# Nanobody design against the zinc chelation protein SecC

The target is the zinc chelation protein SecC from Brevibacillus laterosporus, possibly a single domain of it.

Target sequence: MLHKYIDLDLTWDNENYITTAHNIVKNMQADYKPDTIAAAINLWHKYAHATHPVIRKAGIIEASIEYSIATIMDIPITQAALASKYNVSAGTISKRVQDMLDNDWFTEQTTS

Starting nanobody, numbered sequentially along the chain: EVQLVESGGGLVQAGGSLRLSCVASGITLPRRRLAWYRQPPGNERDWVATIYRDFTVMADSVKGRFTVSRDNAKNTLYLQMNSLEPEDTATYYCWDRDSKIWGQGTLVTVSS

Computed backbone of the complex, before any changes:
Amino acid sequence: MLHKYIDLDLTWDNENYITTAHNIVKNMQADYKPDTIAAAINLWHKYAHATHPVIRKAGIIEASIEYSIATIMDIPITQAALASKYNVSAGTISKRVQDMLDNDWFTEQTTS
Amino acid sequence: EVQLVESGGGLVQAGGSLRLSCVASGITLPRRRLAWYRQPPGNERDWVATIYRDFTVMADSVKGRFTVSRDNAKNTLYLQMNSLEPEDTATYYCWDRDSKIWGQGTLVTVSS
Repeated sequence: MLHKYIDLDLTWDNENYITTAHNIVKNMQADYKPDTIAAAINLWHKYAHATHPVIRKAGIIEASIEYSIATIMDIPITQAALASKYNVSAGTISKRVQDMLDNDWFTEQTTS
Repeated sequence: EVQLVESGGGLVQAGGSLRLSCVASGITLPRRRLAWYRQPPGNERDWVATIYRDFTVMADSVKGRFTVSRDNAKNTLYLQMNSLEPEDTATYYCWDRDSKIWGQGTLVTVSS
């Protein structure tokens, strides 16, 4: 179960990150396959561990993770639909998604 | 122009292992959304795995048995397949989301 995965298999720096991971499951379980939701949790865990974000408002991370994983996995979704679902602005989602997908927080390095 | 060339397919007994390679040209792998798909005989292509930077996602049917990796110096994507089952019999394709280019495929046959 994904809730056990979050609580038992992953290590989190902050209780708010754990709560956000459980919200991701809750918000995505009706519309996404379990492997997509697991990927969303893994993206959140990796991002949170690398960037240590401050969570100021519920829904921003959840919406941005859903959009980001859908983009990676080529699942059609719009930022406008997620803005409505999570009651946040599309602009806020766009900015966070850019940070998650296009910033250099990823740890990969080019081998020479 | 983007070109993807798969290799490493063959005949293997159930329980065995194979490693598939996808050599890319015309792109640099770290920032591409690359995927493995497979097409069982007489069926549609099924998603197997996606890699984006150092983030990977596996389909539930192969999780724990297959892993995906990349060698940036060789511009090569790998699919390590362990504990192979007859249901894994398929032509395996490498795919680049941004260019929408497919490789030619490499056939894997798993005998019981």

All structures and binding outcomes here are computed predictions, not measurements.

## CDR1 and CDR2 near the target's C-terminal end

Trial 1 makes Y52K in the binder's CDR2, where the tyrosine rests against target I72, L101 and F106 and hydrogen bonds to the L101 backbone. The variant scores far below the starting design, which remains the baseline. The model finds no reliable placement for it, probably because a flexible, charged lysine cannot replace a ring on this hydrophobic patch.

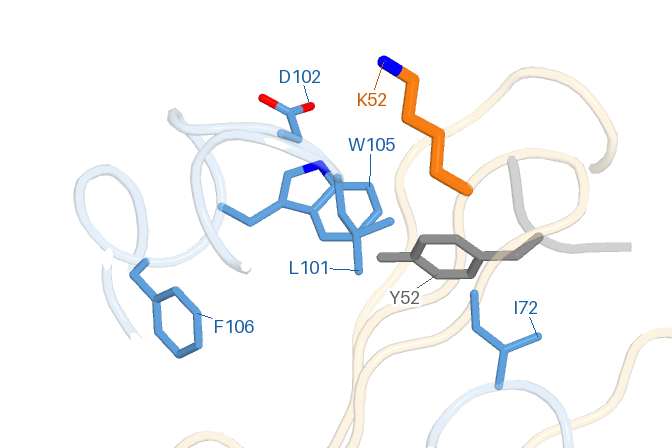
Y52K near target I72, L101 and F106, with the old side chain gray, the new one orange and the target's residues blue. Throughout, dashed lines are the polar contacts of just the one model drawn; a bond that most other predictions lack is treated as absent in the text.

Trial 2 makes R31G in CDR1, removing an arginine that forms a salt bridge with target D104. The mutation is predicted to boost binding and joins the baseline. The glycine only grazes target E108, while binder R33 gains a hydrogen bond to the target's T71 backbone and binder R53 loses one to the N103 backbone. Shedding a long side chain may let the loops settle differently.

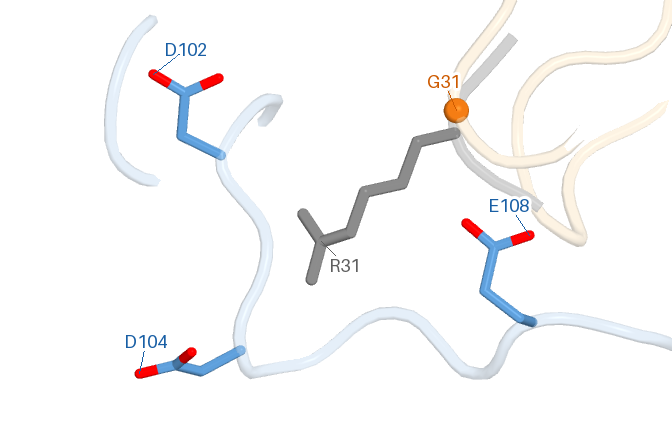
R31G with target D102, D104 and E108.

Trial 3 combines Y52E and D54T in CDR2. Binder Y52 contacts target I72, F106 and the L101 backbone, while binder D54 pairs with target K46 and both touches and hydrogen bonds to T107. The pair is expected to hurt badly and is dropped. No dependable pose emerges. Placing an acid on a hydrophobic patch and removing a salt bridge could each contribute.

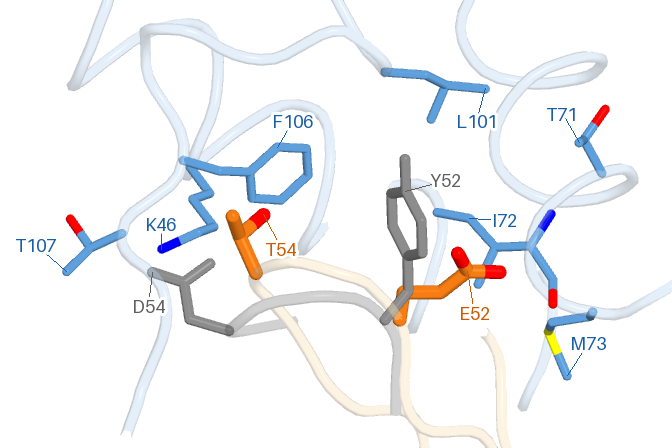
Y52E and D54T overlaid on the earlier pose, near target K46, I72, F106 and T107.

Trial 4 pairs Y52N with F55T, changing the same tyrosine and a CDR2 phenylalanine that nestles among target helix residues A39, N42, L43, I69 and I72. By the model, this variant is much less likely to bind, so the baseline stands. Its position on the target is uncertain. Small polar side chains presumably cover too little nonpolar surface, though the two effects cannot be separated.

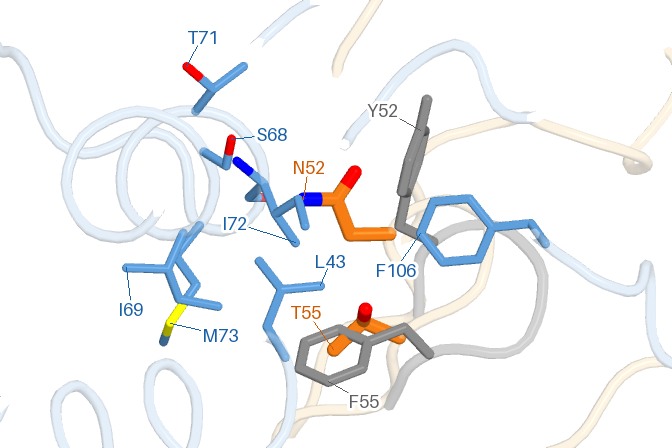
Y52N and F55T overlaid on the earlier pose, near target L43, I69, I72 and F106.

Trial 5 makes G31L, at the CDR1 glycine that just brushes target E108. Leucine scores far below the baseline and is not kept. The complex no longer has a convincing arrangement. So slight a contact cannot explain this, but the loop may benefit from glycine's small size or backbone freedom.

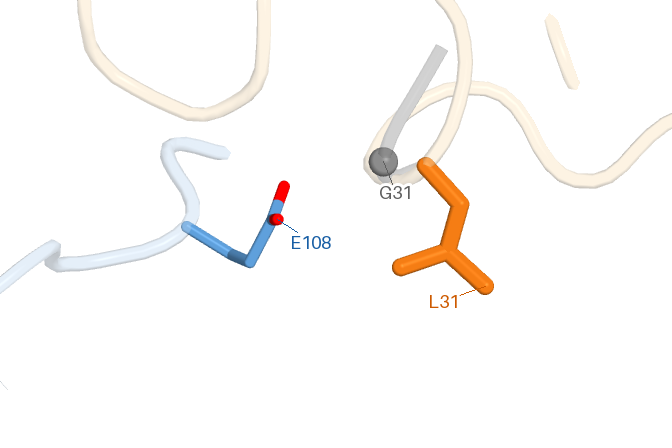
G31L overlaid on the earlier pose, beside target E108.

## Polar contacts around target K46, T71 and D74

Trial 6 introduces D54S and R97S. Binder D54 contacts target K46 and T107, and R97, in CDR3, lies against target D74 in a salt bridge. Together the mutations are expected to help, and both are carried forward. Binder S54 hydrogen bonds to target K46 and the T107 backbone, S97 hydrogen bonds to target D74, and binder F55 now reaches target F106. Serines seem able to preserve these polar links, but this trial alone cannot credit either one.

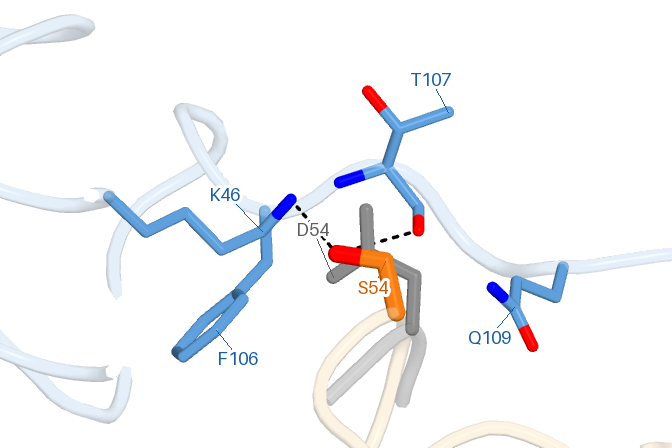
D54S with target K46, F106 and T107.

Trial 7 makes R33L in CDR1, where the arginine hydrogen bonds to the target's T71 backbone and leans on I72. This is predicted to diminish binding sharply, and the arginine stays. The model cannot settle on a pose, possibly because leucine has neither the reach nor a hydrogen bond donor in its side chain.

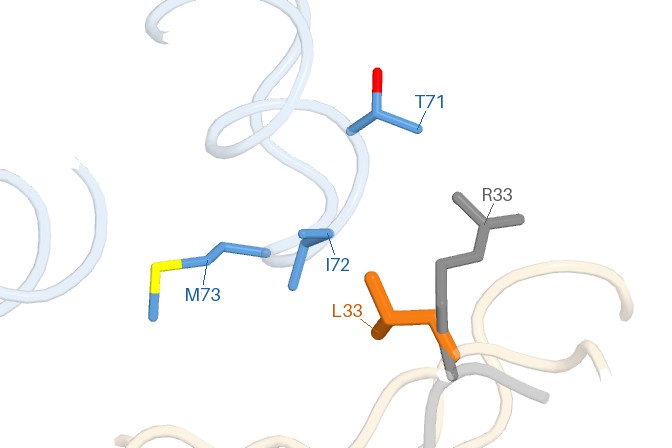
R33L with target T71, I72 and M73.

Trial 8 makes S54D, reverting the binder serine that hydrogen bonds to target K46 and T107. The result scores above the baseline and replaces it. The aspartate restores the K46 salt bridge, keeps a bond to the T107 backbone and touches F106. Elsewhere, binder T50 meets target I72, while framework W47 leaves target D35. Charge pairing probably suits the lysine better than a neutral hydroxyl. Since this design differs from the trial 2 design only by R97S, that mutation is favorable by itself.

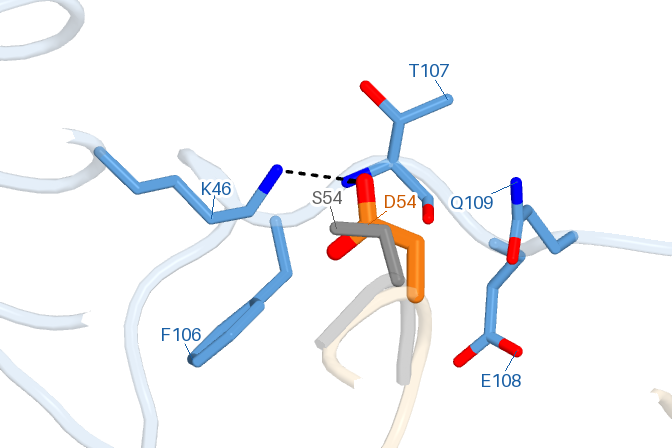
S54D with target K46, F106 and T107.

Trial 9 makes R33H. In the current baseline, this binder arginine touches target T71 and I72, bonds to the T71 backbone and forms a salt bridge with D74. The histidine variant is far less likely to bind, by the model, and is set aside. It still rests on T71 and I72 but loses both polar links. As with leucine, the missing length and positive charge are the likely cause.

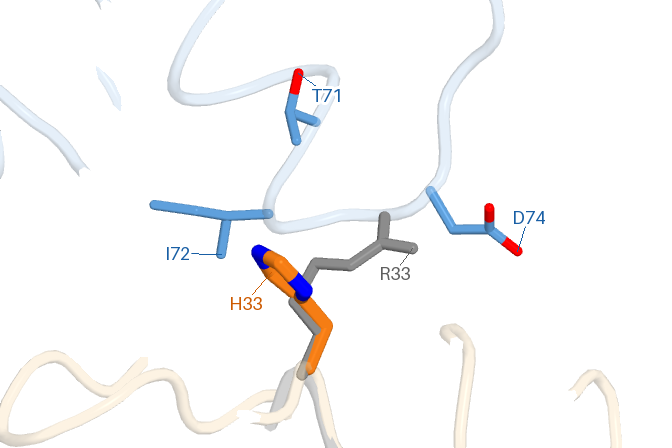
R33H with target T71, I72 and D74.

Trial 10 makes K100R in CDR3, where the lysine only skims target D74. It scores about level with the baseline, which keeps lysine. The arginine forms a salt bridge with D74, but binder S97 loses its hydrogen bond to that residue, so one contact may simply offset the other.

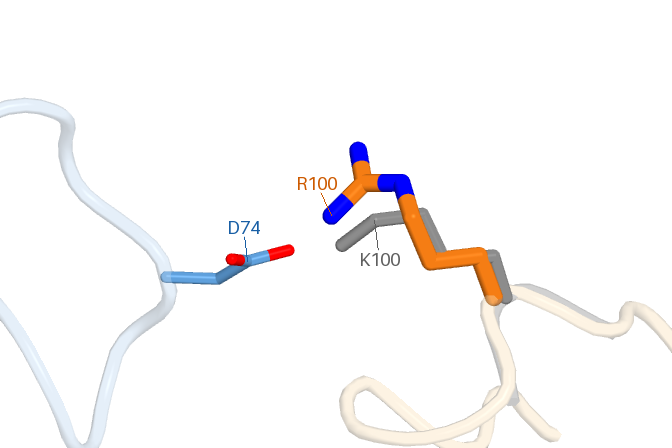
K100R with target D74.

## CDR2 between the target's helices and C-terminal loop

Trial 11 makes D54Y, replacing the binder aspartate that pairs with target K46 and contacts F106 and T107. The change is expected to hurt greatly and is discarded. No trustworthy pose is found. Serine is tolerated here without a charge, so tyrosine's bulk is probably part of the problem.

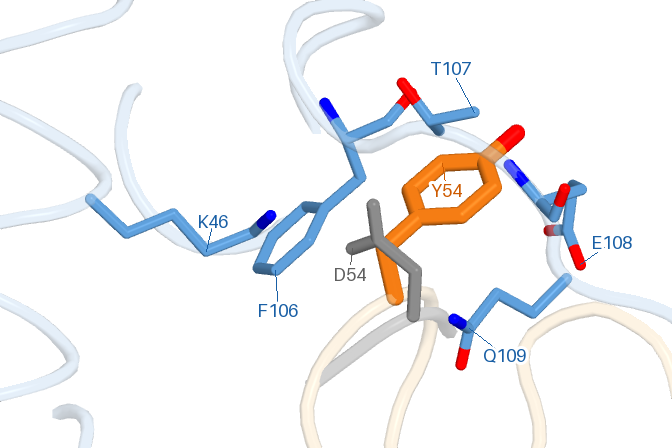
D54Y overlaid on the earlier pose, near target K46, F106 and T107.

Trial 12 makes Y52A, trimming away the binder ring that covers target I72, L101 and F106 and bonds to the L101 backbone. Predicted binding diminishes steeply, leaving the baseline unchanged. The variant has no well-defined placement. Alanine adds no charge, which suggests that losing the tyrosine is costly in itself.

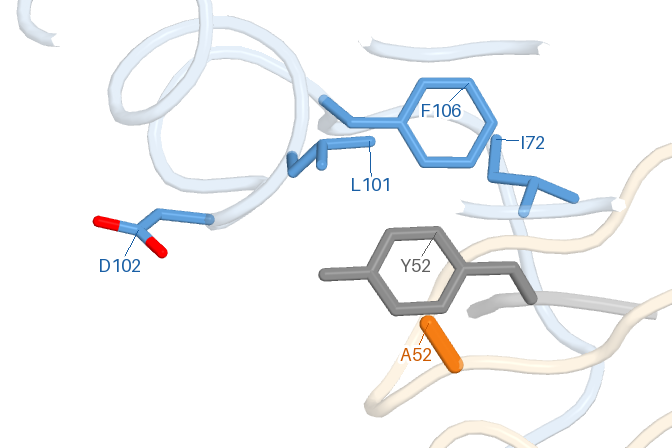
Y52A with target I72, L101 and F106.

Trial 13 makes F55I, at the binder ring surrounded by target A39, N42, L43, I69 and I72. Isoleucine scores well below phenylalanine, by a wide margin, and is not adopted. The binder shifts, and I55 touches target L101 instead. Binder R33 stops packing on target T71, Y52 leaves target F106, and D54 loses its salt bridge with target K46. The ring's size and flat shape appear to hold the whole interface in register.

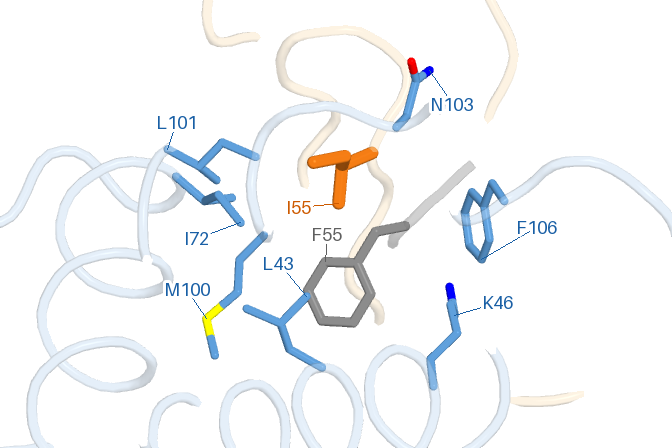
F55I with target L43, K46, I72 and L101.

Trial 14 combines R53H and S97G. Binder R53, in CDR2, bonds to the target's L101 backbone, lies on F106 and pairs with E108, while binder S97 hydrogen bonds to target D74. By the model, the double mutant is more likely to bind, and it becomes the baseline. H53 hydrogen bonds to target N103 and E108 and rests on N103 and F106. G97 makes no lasting contact, and binder W95 loses a hydrogen bond to target D74. A compact polar ring may suit position 53, though neither mutation is tested alone.

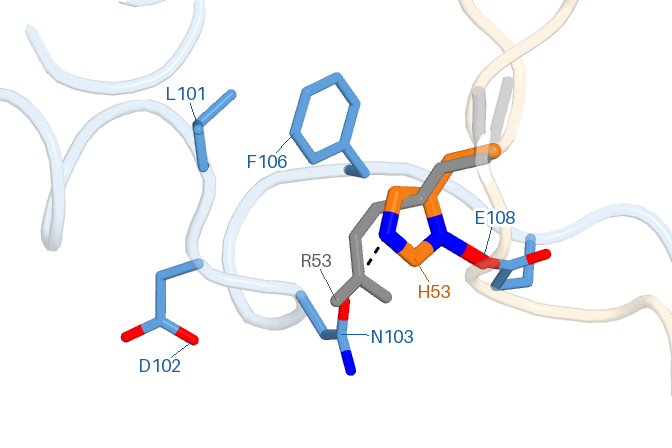
R53H with target L101, N103, F106 and E108.

Trial 15 makes H53R and D54S. Binder H53 contacts target N103, F106 and E108, and D54 pairs with target K46 and touches T107. The variant scores below the baseline, so neither mutation is kept. R53 bonds to the target's L101 backbone and stays on F106, S54 only rests on T107, and binder F55 picks up target F106. Losing the polar links to K46, N103 and E108 plausibly outweighs these gains.

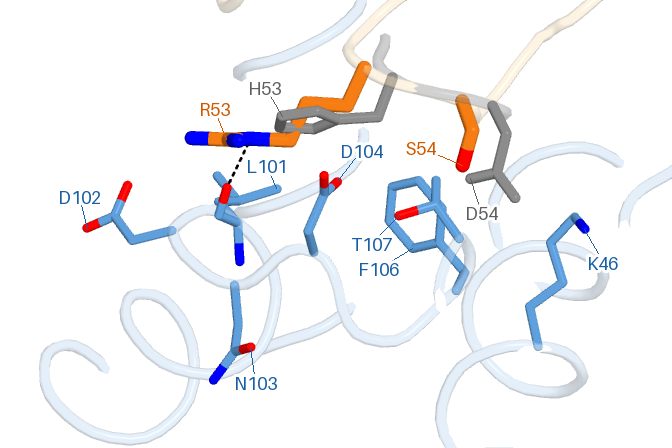
H53R and D54S with target K46, L101, N103, F106 and T107.

Trial 16 makes Y52W, again at the binder tyrosine on target I72, L101 and F106. Tryptophan is predicted to diminish binding greatly, and tyrosine stays. The larger ring touches the same residues but lacks the L101 backbone hydrogen bond. Binder D54 also slips off target T107, and F55 off target I72. The site seems to need tyrosine's particular size and hydroxyl.

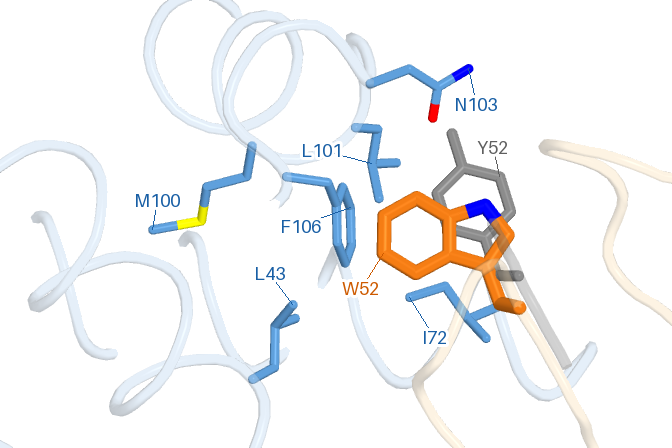
Y52W with target L43, I72, L101 and F106.

## The resulting interface

The best design comes from trial 14 and carries R31G, R53H and R97G. It scores far above the start, with a confidently modelled interface.

Final sequence: EVQLVESGGGLVQAGGSLRLSCVASGITLPGRRLAWYRQPPGNERDWVATIYHDFTVMADSVKGRFTVSRDNAKNTLYLQMNSLEPEDTATYYCWDGDSKIWGQGTLVTVSS

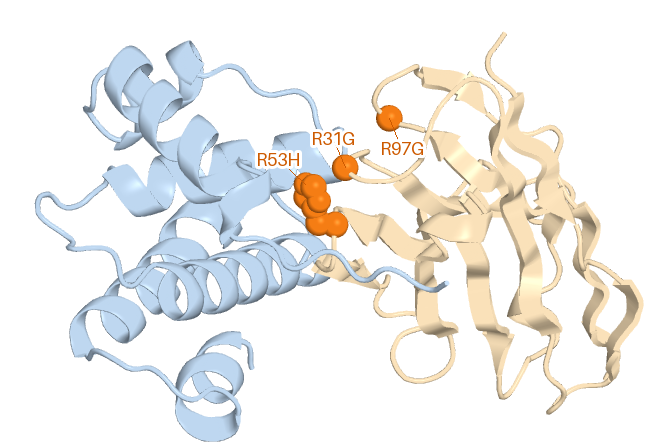
The final complex, with the target pale blue, the binder pale orange and the side chains that differ from the start as orange spheres.

The predictions favor an aromatic core in the binder's CDR2: tyrosine at 52, covering target I72, L101 and F106 and bonding to the L101 backbone, and phenylalanine at 55, against the helices around target L43 and I69. Binder W47, T50 and V57 extend this packing over target A39, I72 and M73, although they are untested.

Around that core, the model prefers arginine at binder position 33 for target T71 and D74, and aspartate at 54 for target K46. Histidine at 53, facing target N103 and E108, is favored in combination with glycine at 97. Small residues do well at binder positions 31 and 97, while lysine and arginine are about equal at 100, so an extra salt bridge is not automatically a gain.

The changes to avoid, by these predictions, are replacing binder Y52 or F55, even with other hydrophobic residues, shortening R33, and putting bulky side chains at 31 or 54.